The target was a phosphohistidine phosphatase from Alphaproteobacteria. Its binding site was formed largely by loops and combined a cluster of arginines, lysines and histidines with nonpolar patches and a few acidic side chains.

Target sequence: MKTLILLRHAKSGWDDSVARDFDRPLNPKGKRAGRTVGQHMRTQGLRFDAAVASPAVRVVETLAQVADGYGHAIDPAWDRRIYLASASTLLDVVQDADDSAESLLLAGHNPGLEDLVLLLVPDRTDDAERDKVEEKFPTASLAVLRFDADHWFDISEGSGTLTRFVRPRDLDATLGPDA

Starting minibinder, 74 residues long: VTIERFEEIIRDYIRALEGSLRSFGERLEELLAKAKAEGEVTDEIIEDLRSIIEGNLEDVIDTSAYAIREVENS

Modelled complex:
Amino acid sequence: MKTLILLRHAKSGWDDSVARDFDRPLNPKGKRAGRTVGQHMRTQGLRFDAAVASPAVRVVETLAQVADGYGHAIDPAWDRRIYLASASTLLDVVQDADDSAESLLLAGHNPGLEDLVLLLVPDRTDDAERDKVEEKFPTASLAVLRFDADHWFDISEGSGTLTRFVRPRDLDATLGPDA
Amino acid sequence: VTIERFEEIIRDYIRALEGSLRSFGERLEELLAKAKAEGEVTDEIIEDLRSIIEGNLEDVIDTSAYAIREVENS
């Protein structure tokens, strides 16, 4: 049994003071959303044995805010492959995870994260949570996928179940609506 | 990057932008319906508009950066 927790970075700013996309920081609403999602993870008892993340500033800052709400430090392996990665590259990252980890947190970017969920979770009738992801995977949203697999390398297309999809607006109406 | 791969990336990018615009329009229509139901443009409605616009810009920026990276990595 393997559990994959996917986290999209929180909302970044409109400020053009930074020269590169890599360096865009969170805005105040994004910081609050990150903390709120972290609090939700804590109250739901969500746990992970390992974390990997894009080193982009907005992801770094998202994880700092999530950790604050979660109440525990998050010390990810920073993996530059995750920065603006395709679903295929994200799957490679997941398949490279150490099998000693039963649950993995991966923090990254769209469209790759949304595409990865849709790749791994089969399109079945009456899957309302998957339908929500297909509509939109907003910033600071959290998706939990479960796999009946012994090894991360064996995770493949259609092999997962989406057990939870949480958007900031689901936790606090003032954090929505999302586009 | 080959011309064939470049065409594929550009066509994927166009399709992604069209999807983002559709989602954005749907959120704006929902907001308009909310304002009409309340009978006024409240501070909450204005903040919702800001949130929808910011979300759309984030998606367009991410999609655009992704497309450029796909070309660079090909």

The binder's second helix made most of the starting interface. Its Glu58, Asp59 and Asp62 faced a basic cluster that included target Arg8, Arg24, Arg58 and Lys136, while its Tyr66 and Arg69 lay against the target loop around Leu84. All structures and binding effects described here were computed, and only experiments could confirm them.

The first mutant, Ala16→His, was predicted to boost binding greatly over the start. Alanine, in the binder's first helix, had made no lasting contact. Histidine rested against target Pro111 and hydrogen-bonded to Asp115. Binder Arg15 also gained a salt bridge to Asp115 and binder Ser23 met target Lys136, although binder Asp12 now sat near the like charge of Asp115. The longer, polar side chain probably helped anchor this helix, and the mutation was carried forward.

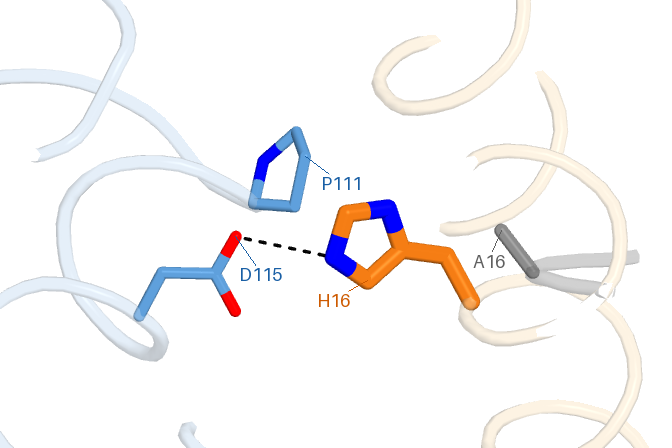
Ala16→His beside target Pro111 and Asp115, with the old side chain in gray, the new one in orange and target residues in blue. The close-ups each come from a single predicted structure, whose polar contacts are dashed; the text follows the consensus of the predictions, so the two can differ.

For His16→Phe, the predicted effect was strongly negative relative to the best design so far. Phenylalanine held neither Pro111 nor Asp115 of the target, and the contacts recently gained by binder Arg15 and Ser23 disappeared. A ring alone seemed insufficient, since phenylalanine, like alanine, cannot form a side-chain hydrogen bond. His16 stayed.

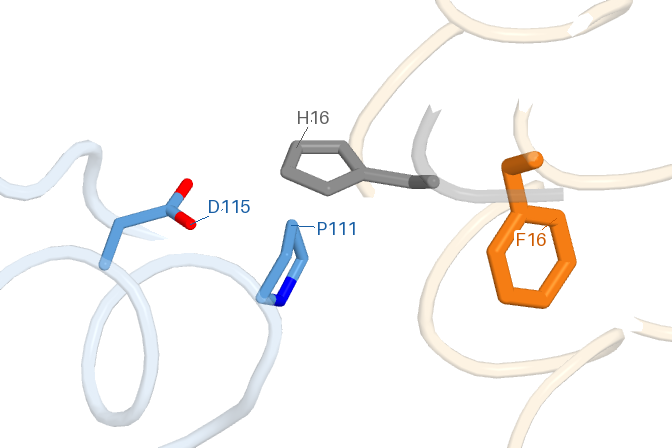
His16→Phe with target Pro111 and Asp115.

Phe24→Met + Asp62→Pro was predicted to diminish binding severely and was set aside. No reliable bound arrangement emerged. Binder Phe24, in the first helix, had only grazed target Ala179, whereas Asp62 had formed salt bridges with target Arg8, Arg24 and Arg58 and a hydrogen bond with His9. Proline removes that charge and tends to break helices, making it the likelier cause, though the mutations were not separated.

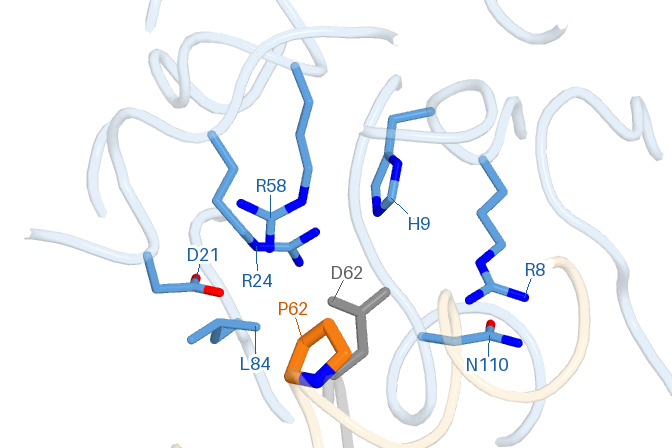
Asp62→Pro, laid onto the earlier design's pose, among target Arg8, His9, Arg24 and Arg58.

Ile52→Asn + Glu58→Phe, both in the second helix, had a large negative predicted effect. Ile52 had leaned on target Pro177, while Glu58 had paired with target Arg24, hydrogen-bonded to Ser12 and touched His9 and Thr139. The mutant could not be placed on the target with confidence and was dropped. Making a nonpolar contact polar, putting a bulky ring in place of a carboxylate, or both could have been responsible.

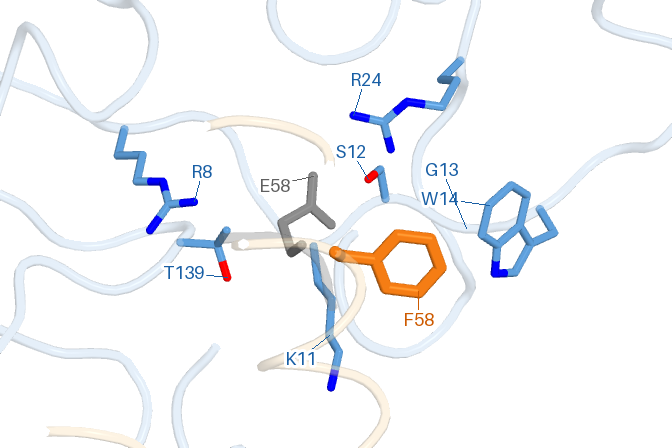
Glu58→Phe near target Ser12, Trp14, Arg24 and Thr139.

With Asp62→Asn alone, predicted binding diminished sharply. The aspartate had been seated among the target's arginines, but the mutant had no dependable binding pose. Asparagine is nearly the same size and is neutral, which suggested that the negative charge mattered here. Aspartate was retained.

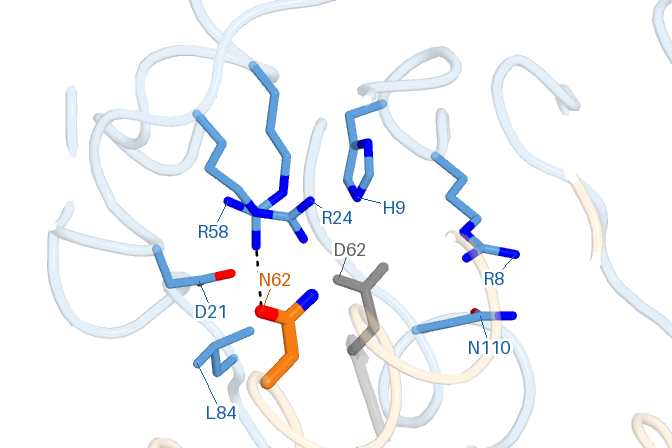
Asp62→Asn among target Arg8, His9, Arg24 and Arg58.

The predicted effect of Ser51→Tyr, in the second helix, was strongly negative. Serine had hydrogen-bonded to target Lys11, Lys29 and the backbone of Pro177. Tyrosine lay across these residues, along with Gly176 and Ala179, without making those bonds, and binder Asp62 lost its bond to target His9. Added bulk apparently could not replace well-placed polar contacts, so serine stayed.

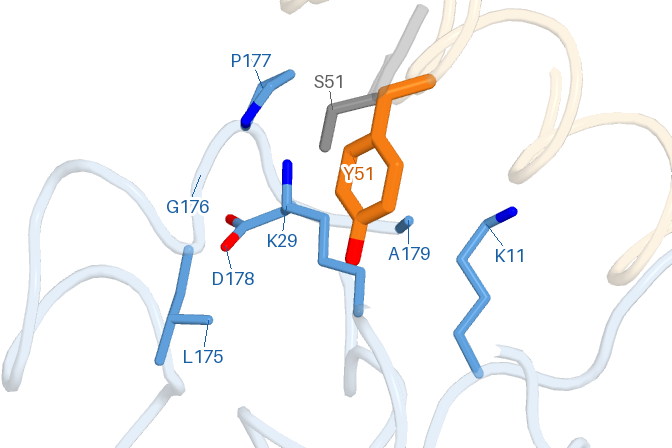
Ser51→Tyr with target Lys11, Lys29 and the stretch from Leu175 to Ala179.

Phe24→Ile + Asp48→Val was predicted to diminish binding greatly and was not kept. Ile24 lost a glancing contact with target Ala179, and Val48, in the second helix, touched target Pro177 as aspartate had. Binder Ser23 left target Lys136 and binder Arg27 approached the like charge of target Arg167, while binder Glu54 gained a salt bridge to target Lys11. These mixed shifts did not clearly explain so large a loss.

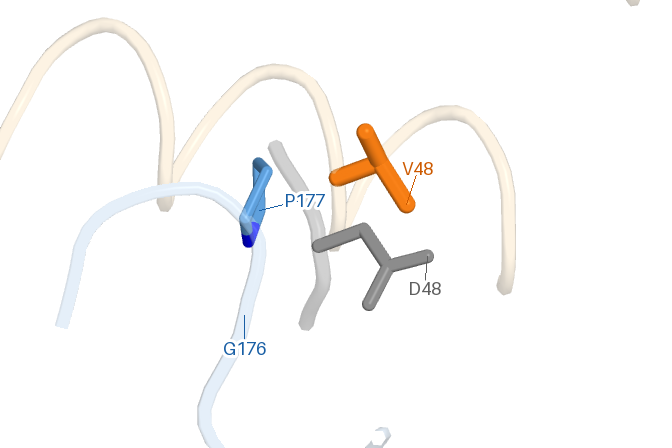
Asp48→Val beside target Gly176 and Pro177.

Tyr66→Ile gave a negative predicted effect. Tyrosine had covered target Leu84, Ala85, Ser86 and Pro111, whereas isoleucine reached only Leu84 and Pro111. Other contacts also lapsed, including the hydrogen bond from binder Asp62 to target His9. The broad ring probably fitted this surface better than a shorter, branched chain, and it was retained.

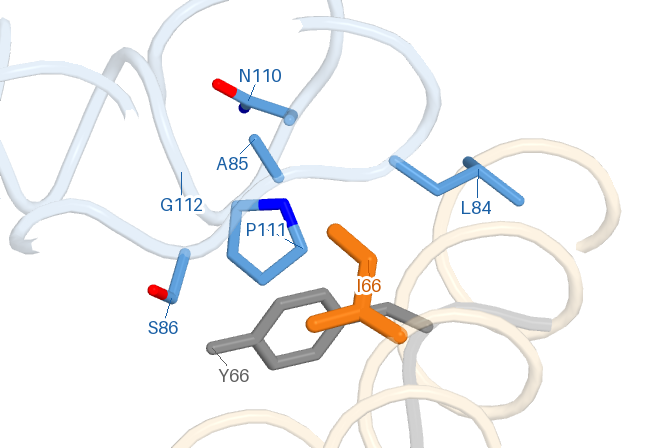
Tyr66→Ile against target Leu84, Ala85, Ser86 and Pro111.

Asp62→Glu + Arg69→His was predicted to boost binding. Glu62 kept the links to target Arg8, Arg58 and His9, gave up Arg24, and added hydrogen bonds to His109 and the backbone of Asn110. It also no longer sat near the like charge of target Asp21. His69 still lay against target Tyr83 and Leu84 but lacked arginine's bond to the Tyr83 backbone. Glutamate's extra reach was a plausible explanation, though neither mutation was tested alone. Both entered the best design so far.

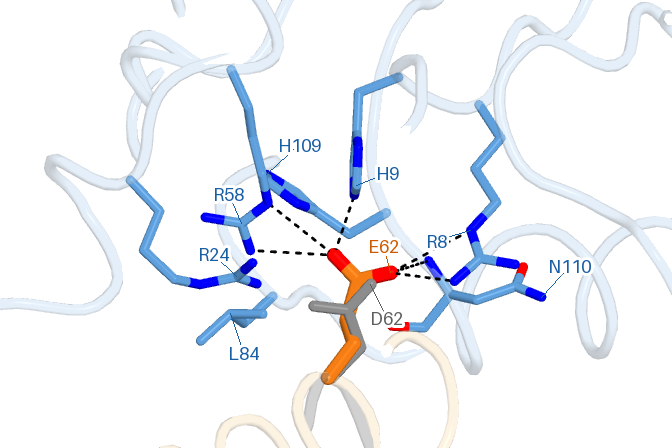
Asp62→Glu among target Arg8, His9, Arg58, His109 and Asn110.

For Glu54→Ala + Asp59→Ala, the predicted effect was large and negative. Glu54 had rested on target Trp14, and Asp59 had formed salt bridges with target Arg8 and Lys136. With both side chains trimmed, no convincing complex was obtained. Losing acidic groups opposite a basic site was a likely cause, but each mutation's share was unresolved. Neither was kept.

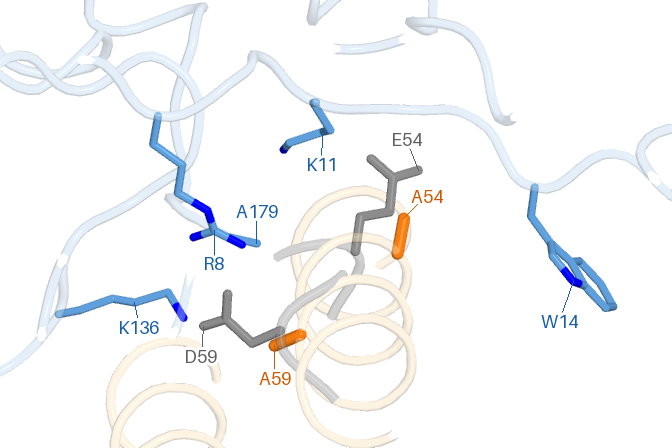
Glu54→Ala + Asp59→Ala with target Arg8, Lys11, Trp14 and Lys136.

Glu70→Gln, near the end of the second helix, had a positive predicted effect. Glutamate had only brushed target Leu84 and Ser86. Glutamine hydrogen-bonded to the Leu84 backbone, and neighbouring binder His69 gained a bond to the backbone of target Tyr83. Unlike a carboxylate, an amide can donate a hydrogen bond to a backbone carbonyl, which may explain the better fit. The mutation was carried forward.

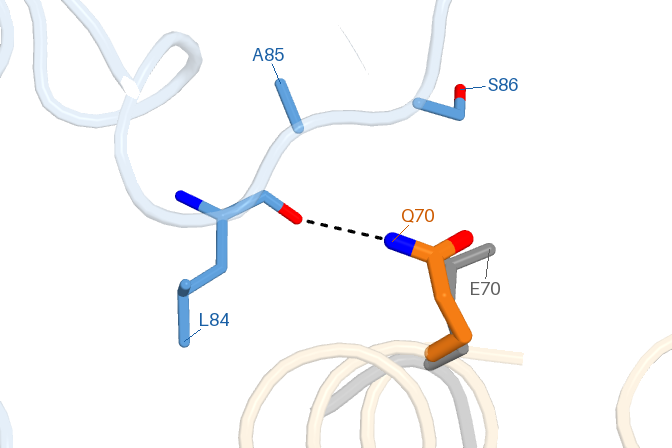
Glu70→Gln beside target Leu84, Ala85 and Ser86.

Asp59→Lys was predicted to diminish binding steeply against that updated design. The salt bridges to target Arg8 and Lys136 vanished, and lysine found no stable partner. In the first helix, binder Arg15 and His16 lost their bonds to target Asp115, as did binder Arg27 to target Glu135. A positive charge facing basic residues probably unsettled the wider interface. Asp59 stayed.

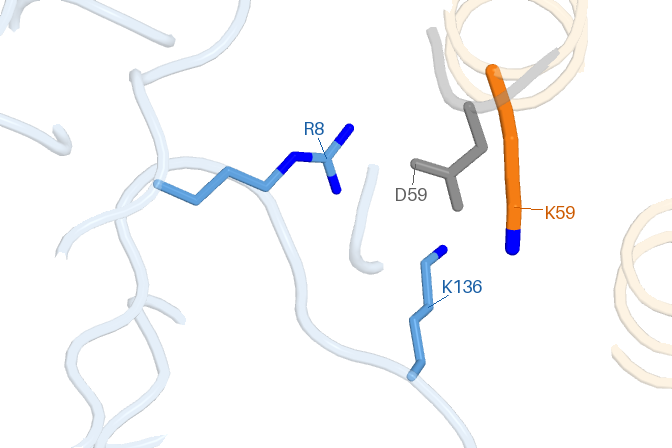
Asp59→Lys with target Arg8 and Lys136.

The mutant Glu62→Gln showed a strongly negative predicted effect and was discarded. Of glutamate's contacts, only the hydrogen bond to target His9 survived, and binder Glu58 lost its bond to the backbone of target Ser12. Both amides tried at position 62 had now fared far worse than their matching acids, again pointing to a need for charge.

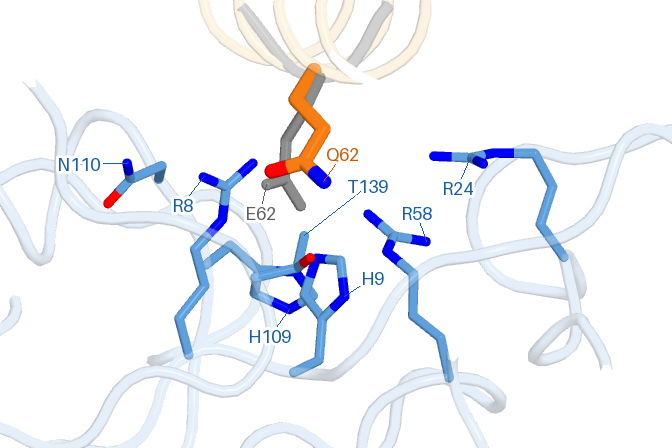
Glu62→Gln among target Arg8, His9, Arg58, His109 and Asn110.

Together, Asp48→Lys + His69→Ile were predicted to diminish binding. Lys48 still touched target Pro177. Ile69 kept contact with target Leu84 but lost both the packing and the backbone hydrogen bond at Tyr83. That loss was the more visible explanation, although the charge reversal at position 48 could also have contributed. The pair was not adopted.

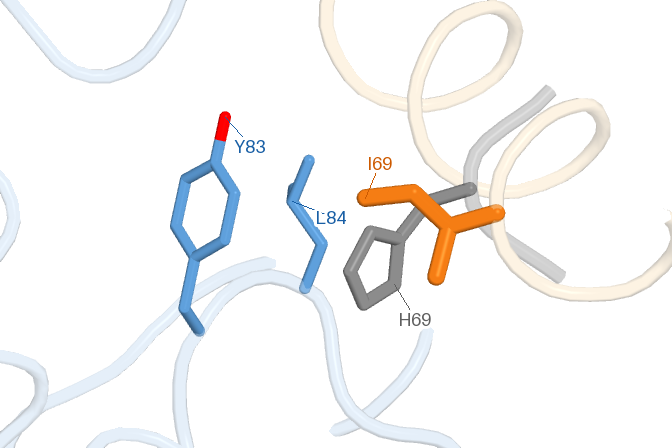
His69→Ile beside target Tyr83 and Leu84.

Val1→Met left predicted binding essentially unchanged. Neither side chain, at the binder's amino terminus, made a persistent contact with the target, consistent with a position outside the interface. Valine remained.

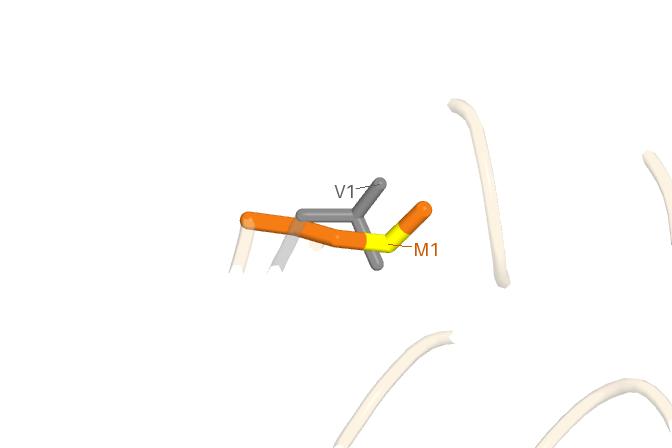
Val1→Met, with no target residue close enough to be drawn.

For Gln70→Tyr, the predicted effect was negative. Tyrosine exchanged the bond to the backbone of target Leu84 for packing and hydrogen bonds at Ser86, while binder His69 lost its hold on target Tyr83. The new contacts apparently did not repay the cost of fitting a larger side chain against this loop, so glutamine was kept.

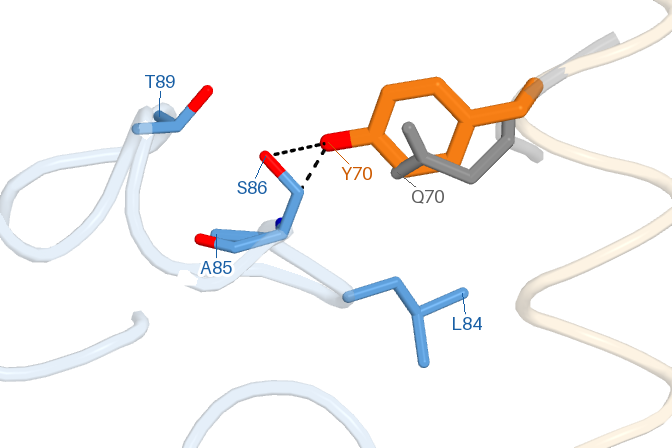
Gln70→Tyr with target Leu84, Ala85, Ser86 and Thr89.

Tyr66→Ser was predicted to diminish binding. Serine made a hydrogen bond to the backbone of target Leu84 but gave up the ring's packing across Leu84, Ala85, Ser86 and Pro111. As with isoleucine, reduced coverage of this patch seemed the likely cause, and tyrosine stayed.

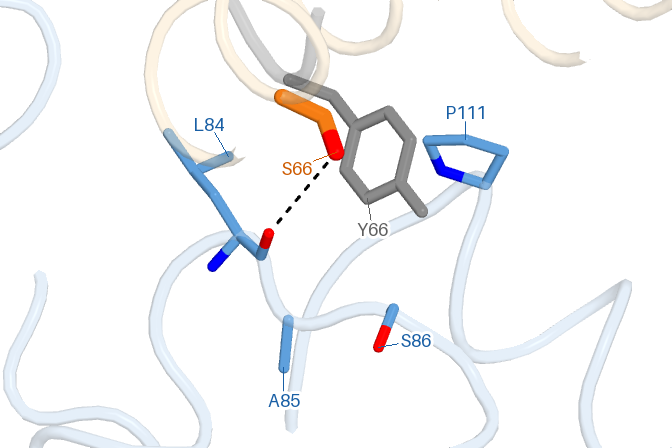
Tyr66→Ser against target Leu84, Ala85, Ser86 and Pro111.

The best design overall carried Ala16→His + Asp62→Glu + Arg69→His + Glu70→Gln. Its interface was modelled with confidence, and its predicted binding was far better than that of the start.

Final sequence: VTIERFEEIIRDYIRHLEGSLRSFGERLEELLAKAKAEGEVTDEIIEDLRSIIEGNLEDVIETSAYAIHQVENS

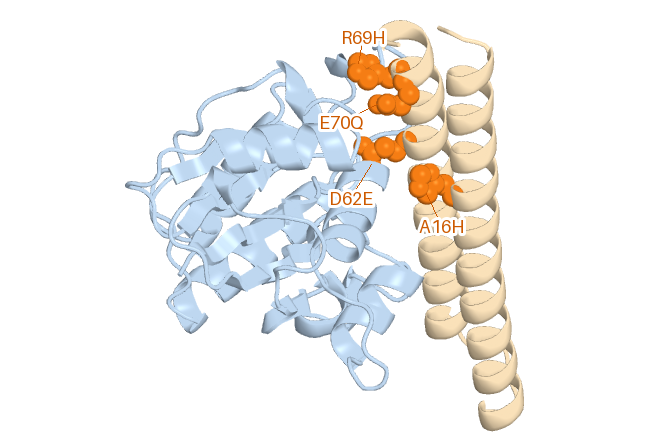
The whole final complex, with the target in pale blue, the binder in pale orange and the side chains that differ from the start as orange spheres.

For this target, the predictions favored an acidic helix face set against the basic cluster. Binder position 62 needed a carboxylate, with glutamate in the best design, flanked by Asp59 toward target Arg8 and Lys136 and by Glu58 toward target Ser12 and Arg24. Along the target loop from Tyr83 to Ser86, they favored a broad aromatic ring at binder position 66 and an amide at 70, with histidine at 69 able to both pack and hydrogen-bond. The evidence for positions 58 and 69 came only from paired mutations. Elsewhere, they favored a hydrogen-bonding histidine at binder position 16, facing target Asp115, and a small polar serine at 51.

The changes to avoid, according to the predictions, were neutralizing position 62, placing a positive charge at 59, shrinking Tyr66, and introducing phenylalanine at 16 or tyrosine at 51 or 70, where bulky rings displaced specific hydrogen bonds.